Tuning a minibinder against an actinomycete protein kinase

A tyrosine lies among the strands of this binding site, with a glutamate nearby and loops around it. The target is a protein kinase from Actinomycetes, possibly just one domain of it, and the binder is a helical miniprotein of 93 residues. All structures and binding changes here are computed, not measured.

Target sequence: MKTVIGARIGMSLLVTVMGLATFAPHAAANPYSGADDAHVQFFRSPTGNIQCEINFGRAGAESLPDGVYCMSQQPLQSVQIRADGSLTDVCTGPTCGSDGPTDQGVLAYGQSATLGPFTCLSEESGMTCTANGRGFEISTAGIFAV

Starting binder, the first running best: SSLEEELARELRRVGFSEEDVREYLRLVREFAELLIEARDDEKEREFIRRNSKLLLKQKVREVLGGEPIDPEDMERILEIAFEIIDARVAAAA

Predicted starting complex, target first:
């Protein structure tokens, strides 16, 4: 089922002078991201159960590595991948998770978020994040390598 | 500092080796330096704090080899770590 955002020639589009069912090509507001930083994207699943953060390309911060981090509340779990797609931190239980921004955008079902080598796809079945052909799916069923 | 000694004791109590304690303290100090360098950039400071907390939690789990840790122990380790960070940031202001 399509939303107003992706449905047609665009929208608010999107619209008129540019014309379309799609979005502006650059740093326009991103409905699935709470930040307009070129090195980070935040988003949550439509139910809010899953939250993710993509980090890529910050210079001079070797202690803050590139990656995708996702967590869910039900079940309480978290997972991270690095740029090569390897899992670095699979966690279940009460020490998992972290504080996220309180005002994250939603990554609607069927939409994806991409930053550098990372792509996350939101589906009713869960959130799948990959880099270099490898990654994870996180859902109410748990965390599985892909 | 006495906060670093307190953190070291808590880390050893949960099973860190002396080498792992030294590396953990190094990371804590490095994150403080990153926050000091981001002085007038509120978005950058927010990013650094959030990711430092995540990475310091991950380091504890990594050192413990995936063995569970009492949530109260994790909370206390992070509390002391950020007391150190905040004190260093304040001293540089």
């Amino acid at each position: 089922m399509k939303t107003v955002i992706g449905a047609r020639i665009g929208m608010s589009l999107l619209v008129t002078v540019m014309g379309l069912a799609t979005f502006a090509p650059h740093a326009a507001a991103n409905p699935y991201s709470g930040a307009d930083d070129a090195h980070v994207q935040f988003f949550r699943s439509p139910t809010g159960n899953i939250q993710c953060e993509i980090n890529f390309g910050r210079a001079g911060a070797e202690s803050l590595p590139d990656g995708v981090y996702c967590m869910s509340q039900q079940p309480l779990q978290s997972v991270q991948i690095r740029a090569d797609g390897s899992l670095t931190d699979v966690c279940t239980g009460p020490t998992c998770g972290s504080d996220g921004p309180t005002d994250q955008g939603v990554l609607a079902y069927g939409q994806s978020a991409t930053l550098g080598p990372f792509t996350c796809l939101s589906e009713e079945s869960g959130m799948t994040c990959t880099a270099n052909g490898r990654g994870f799916e996180i859902s109410t069923a748990g965390i599985f390598a892909v | 500092s006495s906060l670093e000694e307190e953190l070291a004791r808590e880390l050893r109590r949960v099973g860190f080796s002396e080498e792992d304690v030294r590396e953990y303290l190094r990371l804590v100090r490095e994150f403080a330096e990153l926050l000091i360098e981001a002085r007038d950039d509120e978005k950058e400071r927010e990013f650094i704090r959030r990711n430092s907390k995540l990475l310091l939690k991950q380091k504890v789990r990594e050192v413990l080899g995936g063995e569970p840790i009492d949530p109260e122990d994790m909370e206390r380790i992070l509390e002391i770590a950020f007391e150190i960070i905040d004190a260093r940031v304040a001293a540089a202001a």

Round 1 makes L27I/K57A. Binder Leu27 grazes target Ser63, while binder Lys57, in helix 3, hydrogen-bonds to the backbone of target Thr95 and Gly97. Does the pair sacrifice binding strength?

Prediction: Yes, strength is sacrificed. Ile27 still grazes the serine, but Ala57 makes no lasting contact. The lost backbone bonds are the likelier cause, though neither edit is tested alone.

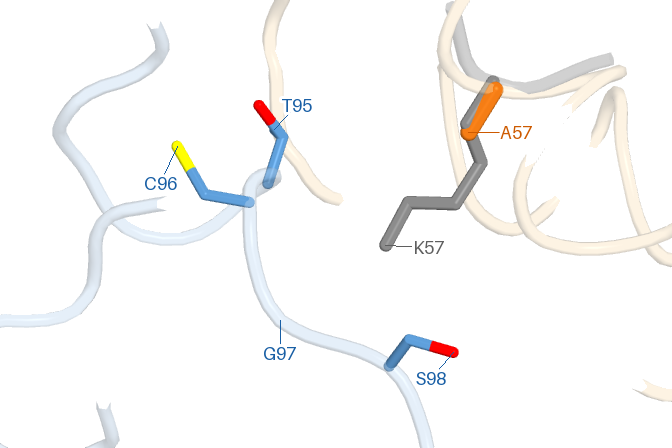
K57A beside target Thr95 and Gly97, with the old side chain gray, the new one orange and target residues blue. Dashes in these pictures mark polar contacts in a single prediction; some don't hold up in repeat predictions, and the text doesn't count them.

Round 2 makes L54K/R61K in helix 3. Leu54 rests against target Tyr69. Arg61 forms a salt bridge with target Asp89, lies against Cys91 and bonds to the Thr95 backbone. Would one anticipate this variant to bind less well than the running best?

Prediction: Yes, weaker binding is anticipated. Lys54 keeps target Tyr69 and adds Ser98 and a salt bridge to Glu53, but Lys61 retains only Asp89, and binder Gln58 loses its hydrogen bonds. The losses may outweigh the gains, though the edits cannot be judged separately.

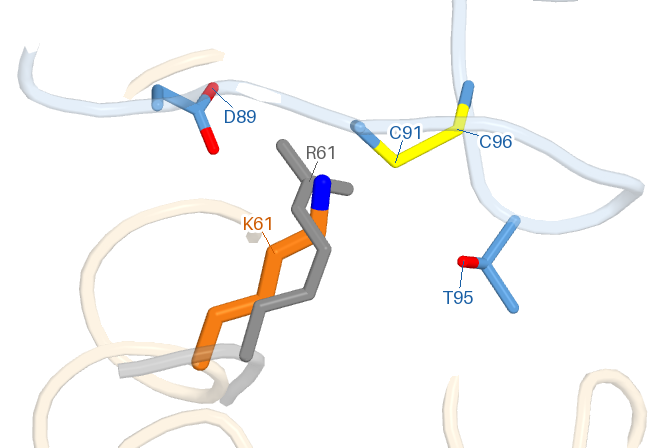
R61K with target Asp89, Cys91 and Thr95.

Round 3 makes R50T in helix 3. Arg50 pairs with target Glu53 and lies along Phe42, Gly100 and Pro101. Would this variant outcompete the running best for the target?

Prediction: No, plausibly it would lose badly. No reliable bound arrangement emerges. Threonine, short and neutral, probably replaces neither arginine's reach nor its charge.

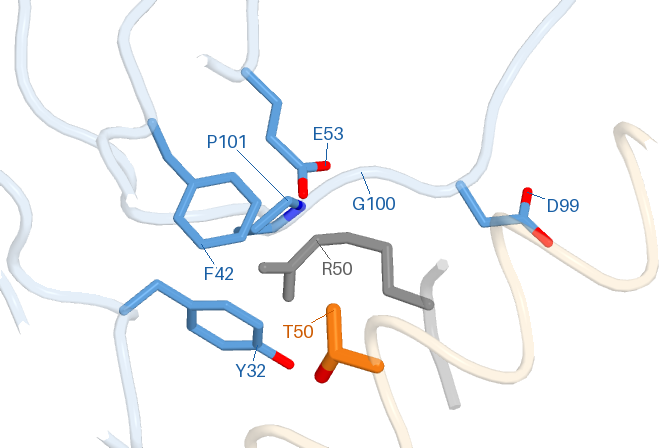
R50T with target Phe42, Glu53, Gly100 and Pro101.

Round 4 makes Q58D in helix 3. Gln58 hydrogen-bonds to target Gln80 and Asp89. In which direction does the edit push binding?

Prediction: Sharply downward. The binder cannot be placed with confidence, perhaps because the new carboxylate would face the like charge of target Asp89.

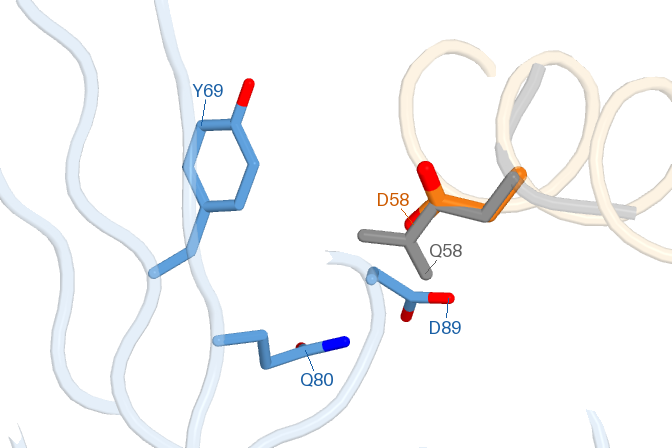
Q58D with target Tyr69, Gln80 and Asp89.

Round 5 makes R50M/K57L. Binder Arg50 pairs with target Glu53, and binder Lys57 bonds to the target backbone at Thr95 and Gly97. Do these edits sacrifice binding strength?

Prediction: Yes, a great deal, and the binder's position becomes uncertain. Hydrophobic side chains presumably cannot stand in for these polar links, though each edit's share is unknown.

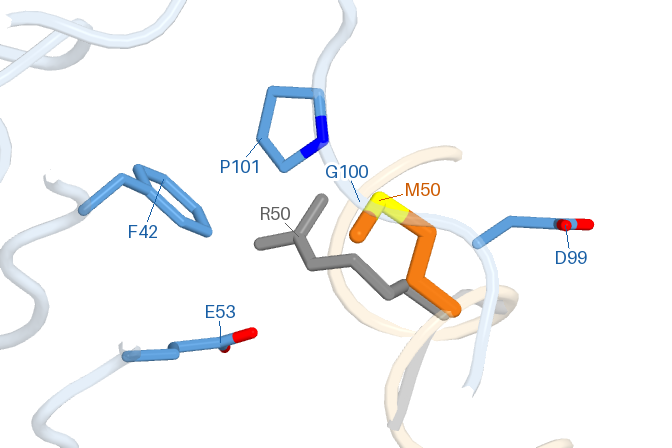
R50M, laid onto the earlier design's pose, with target Phe42, Glu53 and Pro101.

Round 6 makes K53R in helix 3. Lys53 forms a salt bridge with target Asp99. Would one anticipate poorer binding than with the running best?

Prediction: No, comparable binding is anticipated. Arg53 finds no steady partner, which suggests that this salt bridge contributes little. A tie leaves the running best in place.

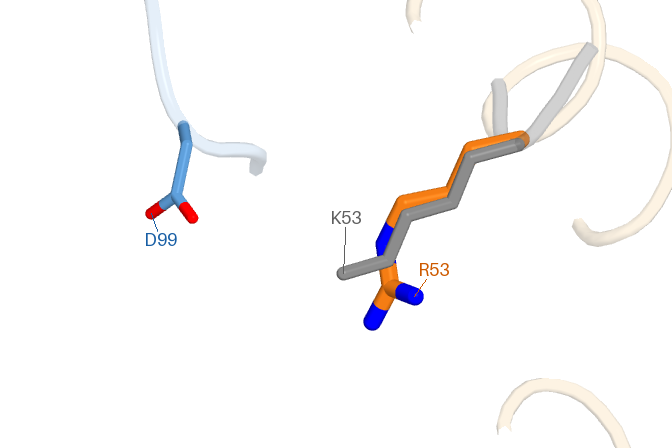
K53R with target Asp99.

Round 7 makes E44D in helix 3. Glu44 pairs with target Arg58 but also sits near the negative charge of target Asp37. Would this variant outcompete the running best?

Prediction: Plausibly not; they look evenly matched. Asp44 keeps the salt bridge and avoids the like charge. Elsewhere, binder Ile48 gains a contact while binder Arg50 and Gln58 give up some, so the changes may cancel.

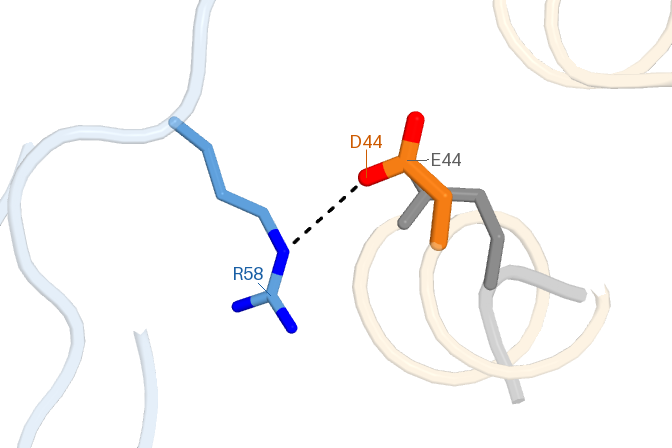
E44D with target Arg58.

Round 8 makes L55I in helix 3. Leu55 nestles against Leu64 and Pro65 in a target loop. In which direction does the edit push binding?

Prediction: Nowhere; it stays put. Ile55 leaves the proline but stays against the leucine, which appears to be enough hydrophobic contact here.

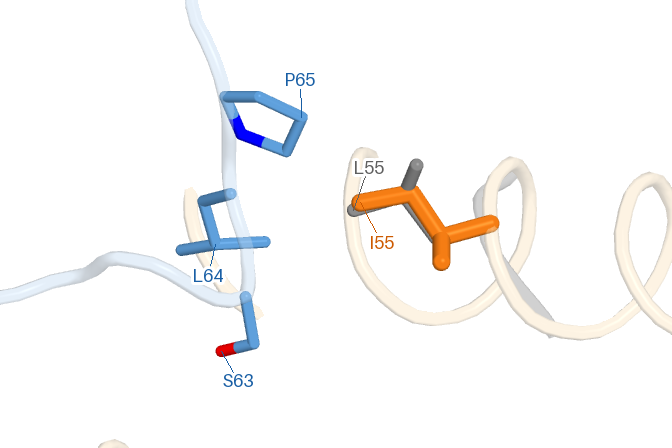
L55I with target Ser63, Leu64 and Pro65.

Round 9 makes S52Y in helix 3. Ser52 only brushes target Leu64. Does the edit sacrifice binding strength?

Prediction: No, strength is preserved. Tyr52 covers target Ser63 and Leu64, while binder Phe31 and Leu34 lose their hold on that loop. The ring seems to replace existing packing without adding to it.

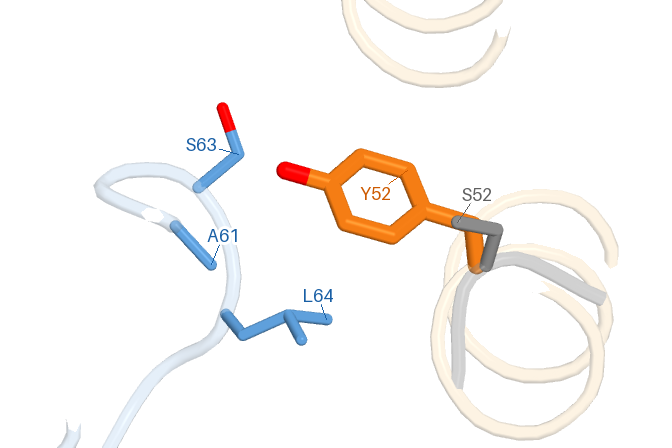
S52Y with target Ala61, Ser63 and Leu64.

Round 10 makes R61V. Arg61 reaches target Asp89, Cys91 and the Thr95 backbone. Would one anticipate this variant to bind less well than the running best?

Prediction: Yes, far weaker binding is anticipated, with no dependable placement of the binder. The likely reason is that valine can neither pair with the aspartate nor donate a side-chain hydrogen bond.

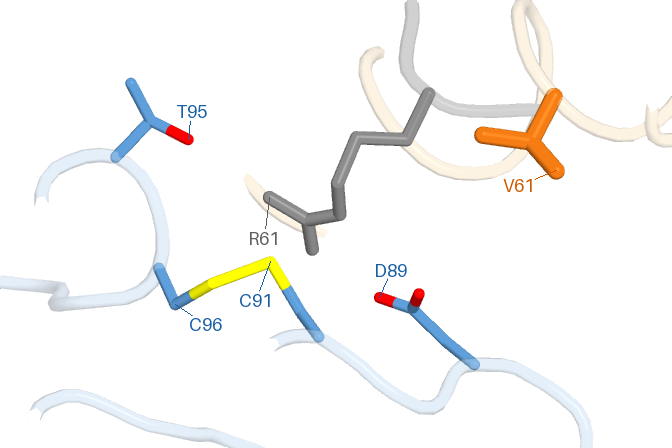
R61V with target Asp89, Cys91 and Thr95.

Round 11 makes L54M. Leu54 sits against the ring of target Tyr69. Would this variant outcompete the running best?

Prediction: Yes, plausibly by a wide margin, and it becomes the running best. Met54 touches the same tyrosine, and the binder shifts on the target. A flexible, unbranched chain may let the surfaces settle together, though the contacts alone do not explain the gain.

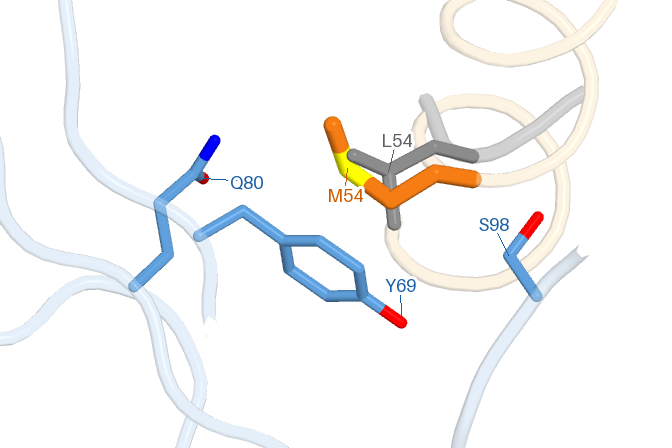
L54M with target Tyr69, Gln80 and Ser98.

Round 12 makes F31S in helix 2, with Met54 carried forward. Binder Phe31 leans on target Ser63 and Leu64. In which direction does the edit push binding?

Prediction: Steeply downward. Ser31 has no persistent contact with the target, probably because it is too small to cover the loop.

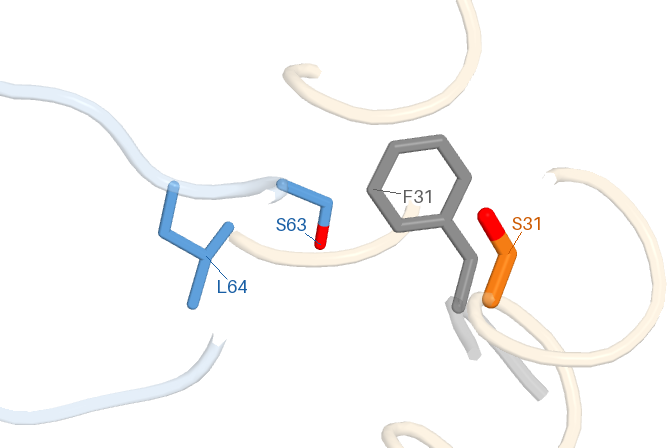
F31S with target Ser63 and Leu64.

Round 13 makes F31Y, changing the same ring over target Ser63 and Leu64. Does this edit sacrifice binding strength?

Prediction: No, strength is preserved, and the running best stands. Tyr31 keeps the packing and adds a hydrogen bond to the target's Ser63 backbone. That bond may only repay the cost of taking the hydroxyl out of water.

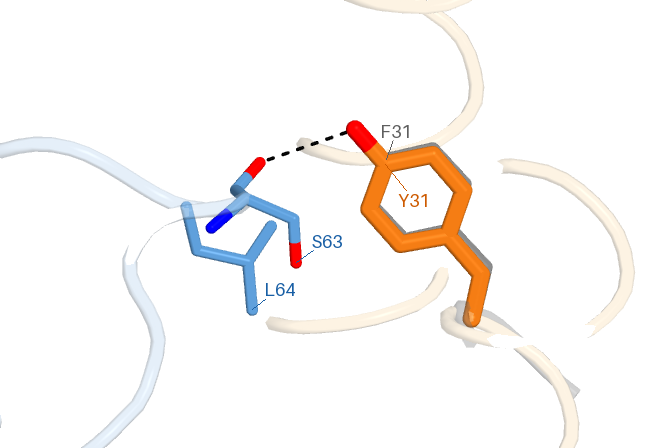
F31Y with target Ser63 and Leu64.

Round 14 makes R13K in helix 1. Arg13 has no regular partner on the target. Would one anticipate weaker binding than with the running best?

Prediction: No, comparable binding is anticipated. Lys13 also stays clear of the target and keeps the charge, so the interface is presumably undisturbed.

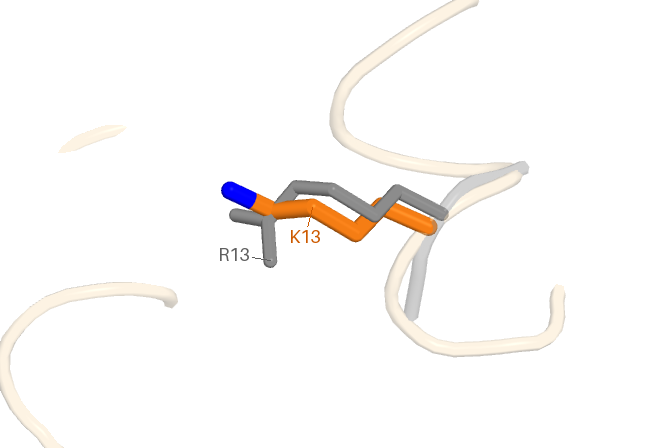
R13K, with no target residue near enough to draw.

Round 15 makes P71M in helix 4. Binder Pro71 fits against target Pro94 and Thr95. Would this variant outcompete the running best?

Prediction: No, plausibly it would lose. Met71 merely skims those residues, suggesting that the compact ring suits this loop better than a long, mobile chain.

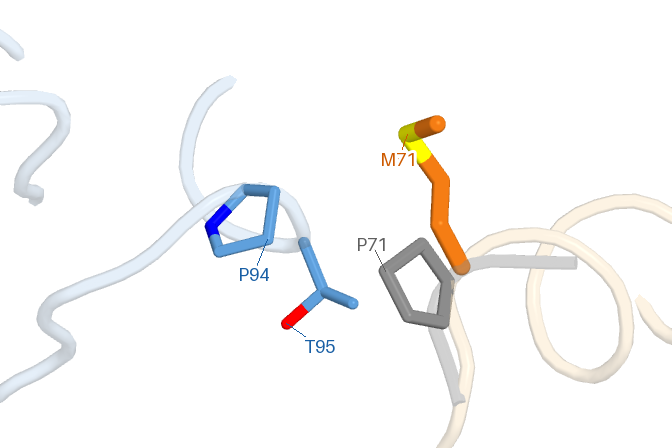
P71M with target Pro94 and Thr95.

Round 16 makes F31Y/M54R. Binder Phe31 covers target Ser63 and Leu64, and binder Met54 touches target Tyr69. In which direction does the pair push binding?

Prediction: Upward, and both edits enter the running best. Tyr31 again bonds to the target's Ser63 backbone. Arg54 stays on target Tyr69, forms a salt bridge with Glu53, and hydrogen-bonds to Ser98 and the Asp99 backbone. Since F31Y alone is neutral, the gain probably comes from arginine, whose long stem can pack while its tip reaches polar partners.

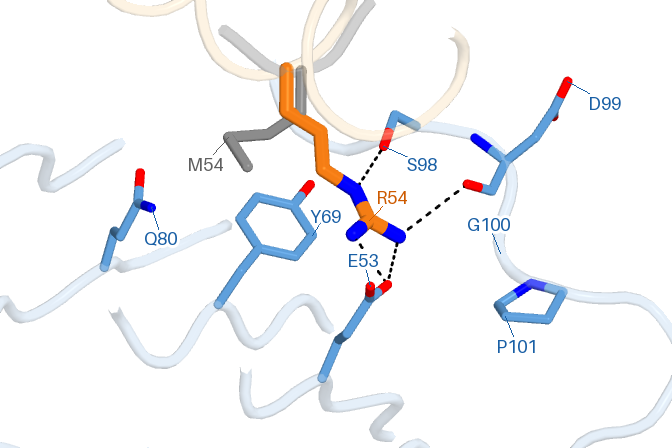
M54R with target Glu53, Tyr69, Ser98 and Asp99.

Round 17 makes R61A. In the new running best, Arg61 pairs with target Asp89 and lies against Cys91. Does the edit sacrifice binding strength?

Prediction: Yes, heavily. Ala61 loses touch with the target, and binder Arg54 trades its bonds to target Glu53 and Ser98 for one to Gln80. Removing this anchor seems to unsettle other parts of the interface too.

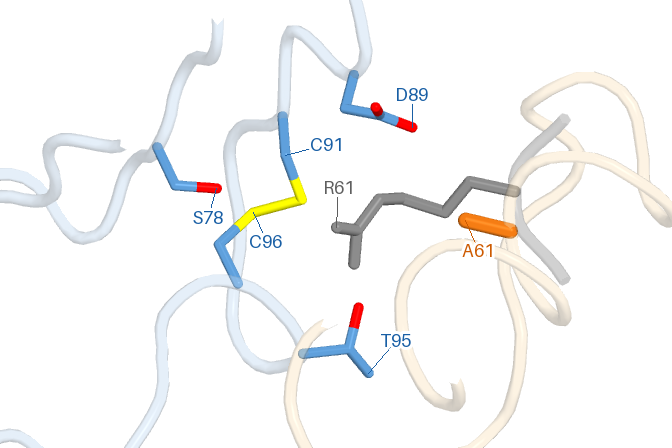
R61A with target Asp89, Cys91 and Thr95.

Round 18 makes R50V. Arg50 now pairs with target Glu53 and rests on Gly100 and Pro101. Would one anticipate this variant to bind less well than the running best?

Prediction: Yes, weaker binding is anticipated. Val50 contacts target Phe42, Gly100 and Pro101 but lacks the salt bridge, and binder Arg54 loses its bond to target Ser98. The penalty is milder than in rounds 3 and 5, possibly because Arg54 now also offers target Glu53 a positive charge.

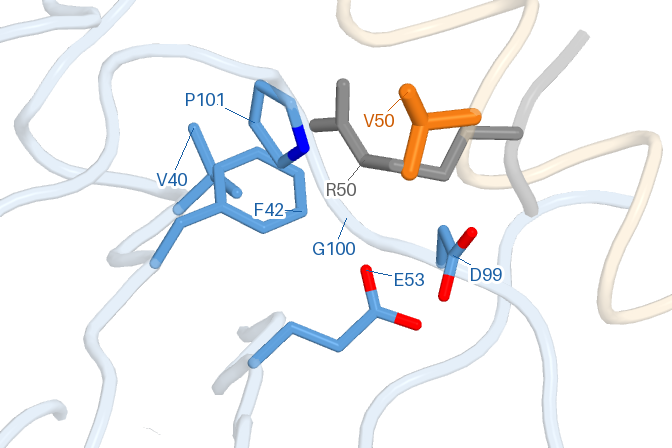
R50V with target Phe42, Glu53, Gly100 and Pro101.

The overall best is the round 16 design, which differs from the start by F31Y/L54R and is predicted to bind far better.

Final binder: SSLEEELARELRRVGFSEEDVREYLRLVREYAELLIEARDDEKEREFIRRNSKRLLKQKVREVLGGEPIDPEDMERILEIAFEIIDARVAAAA

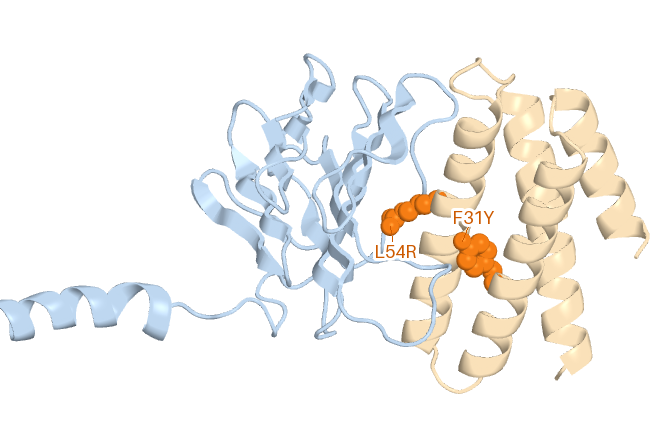
The final complex, with the target pale blue, the binder pale orange and the side chains that differ from the start as orange spheres.

The predictions favor a binder whose helix 3 presents long, positive side chains to the target's acidic groups and loop backbone. Binder Arg50 and Arg54 meet target Glu53, and binder Arg61 meets target Asp89. Position 54 should also lie against target Tyr69, where methionine is favored over leucine and arginine appears better still. Binder Gln58 supplies a neutral hydrogen-bonding group, and Lys57 seems worth keeping, although it is only ever changed alongside another residue.

At the edges, the predictions favor an aromatic ring at binder position 31, over target Ser63 and Leu64, and a compact proline at position 71, against target Pro94 and Thr95. Conservative edits at binder positions 13, 44, 53 and 55, or tyrosine at 52, leave modelled binding about the same. The changes to avoid are short neutral residues at 50 or 61, aspartate at 58, a small polar residue at 31 and methionine at 71.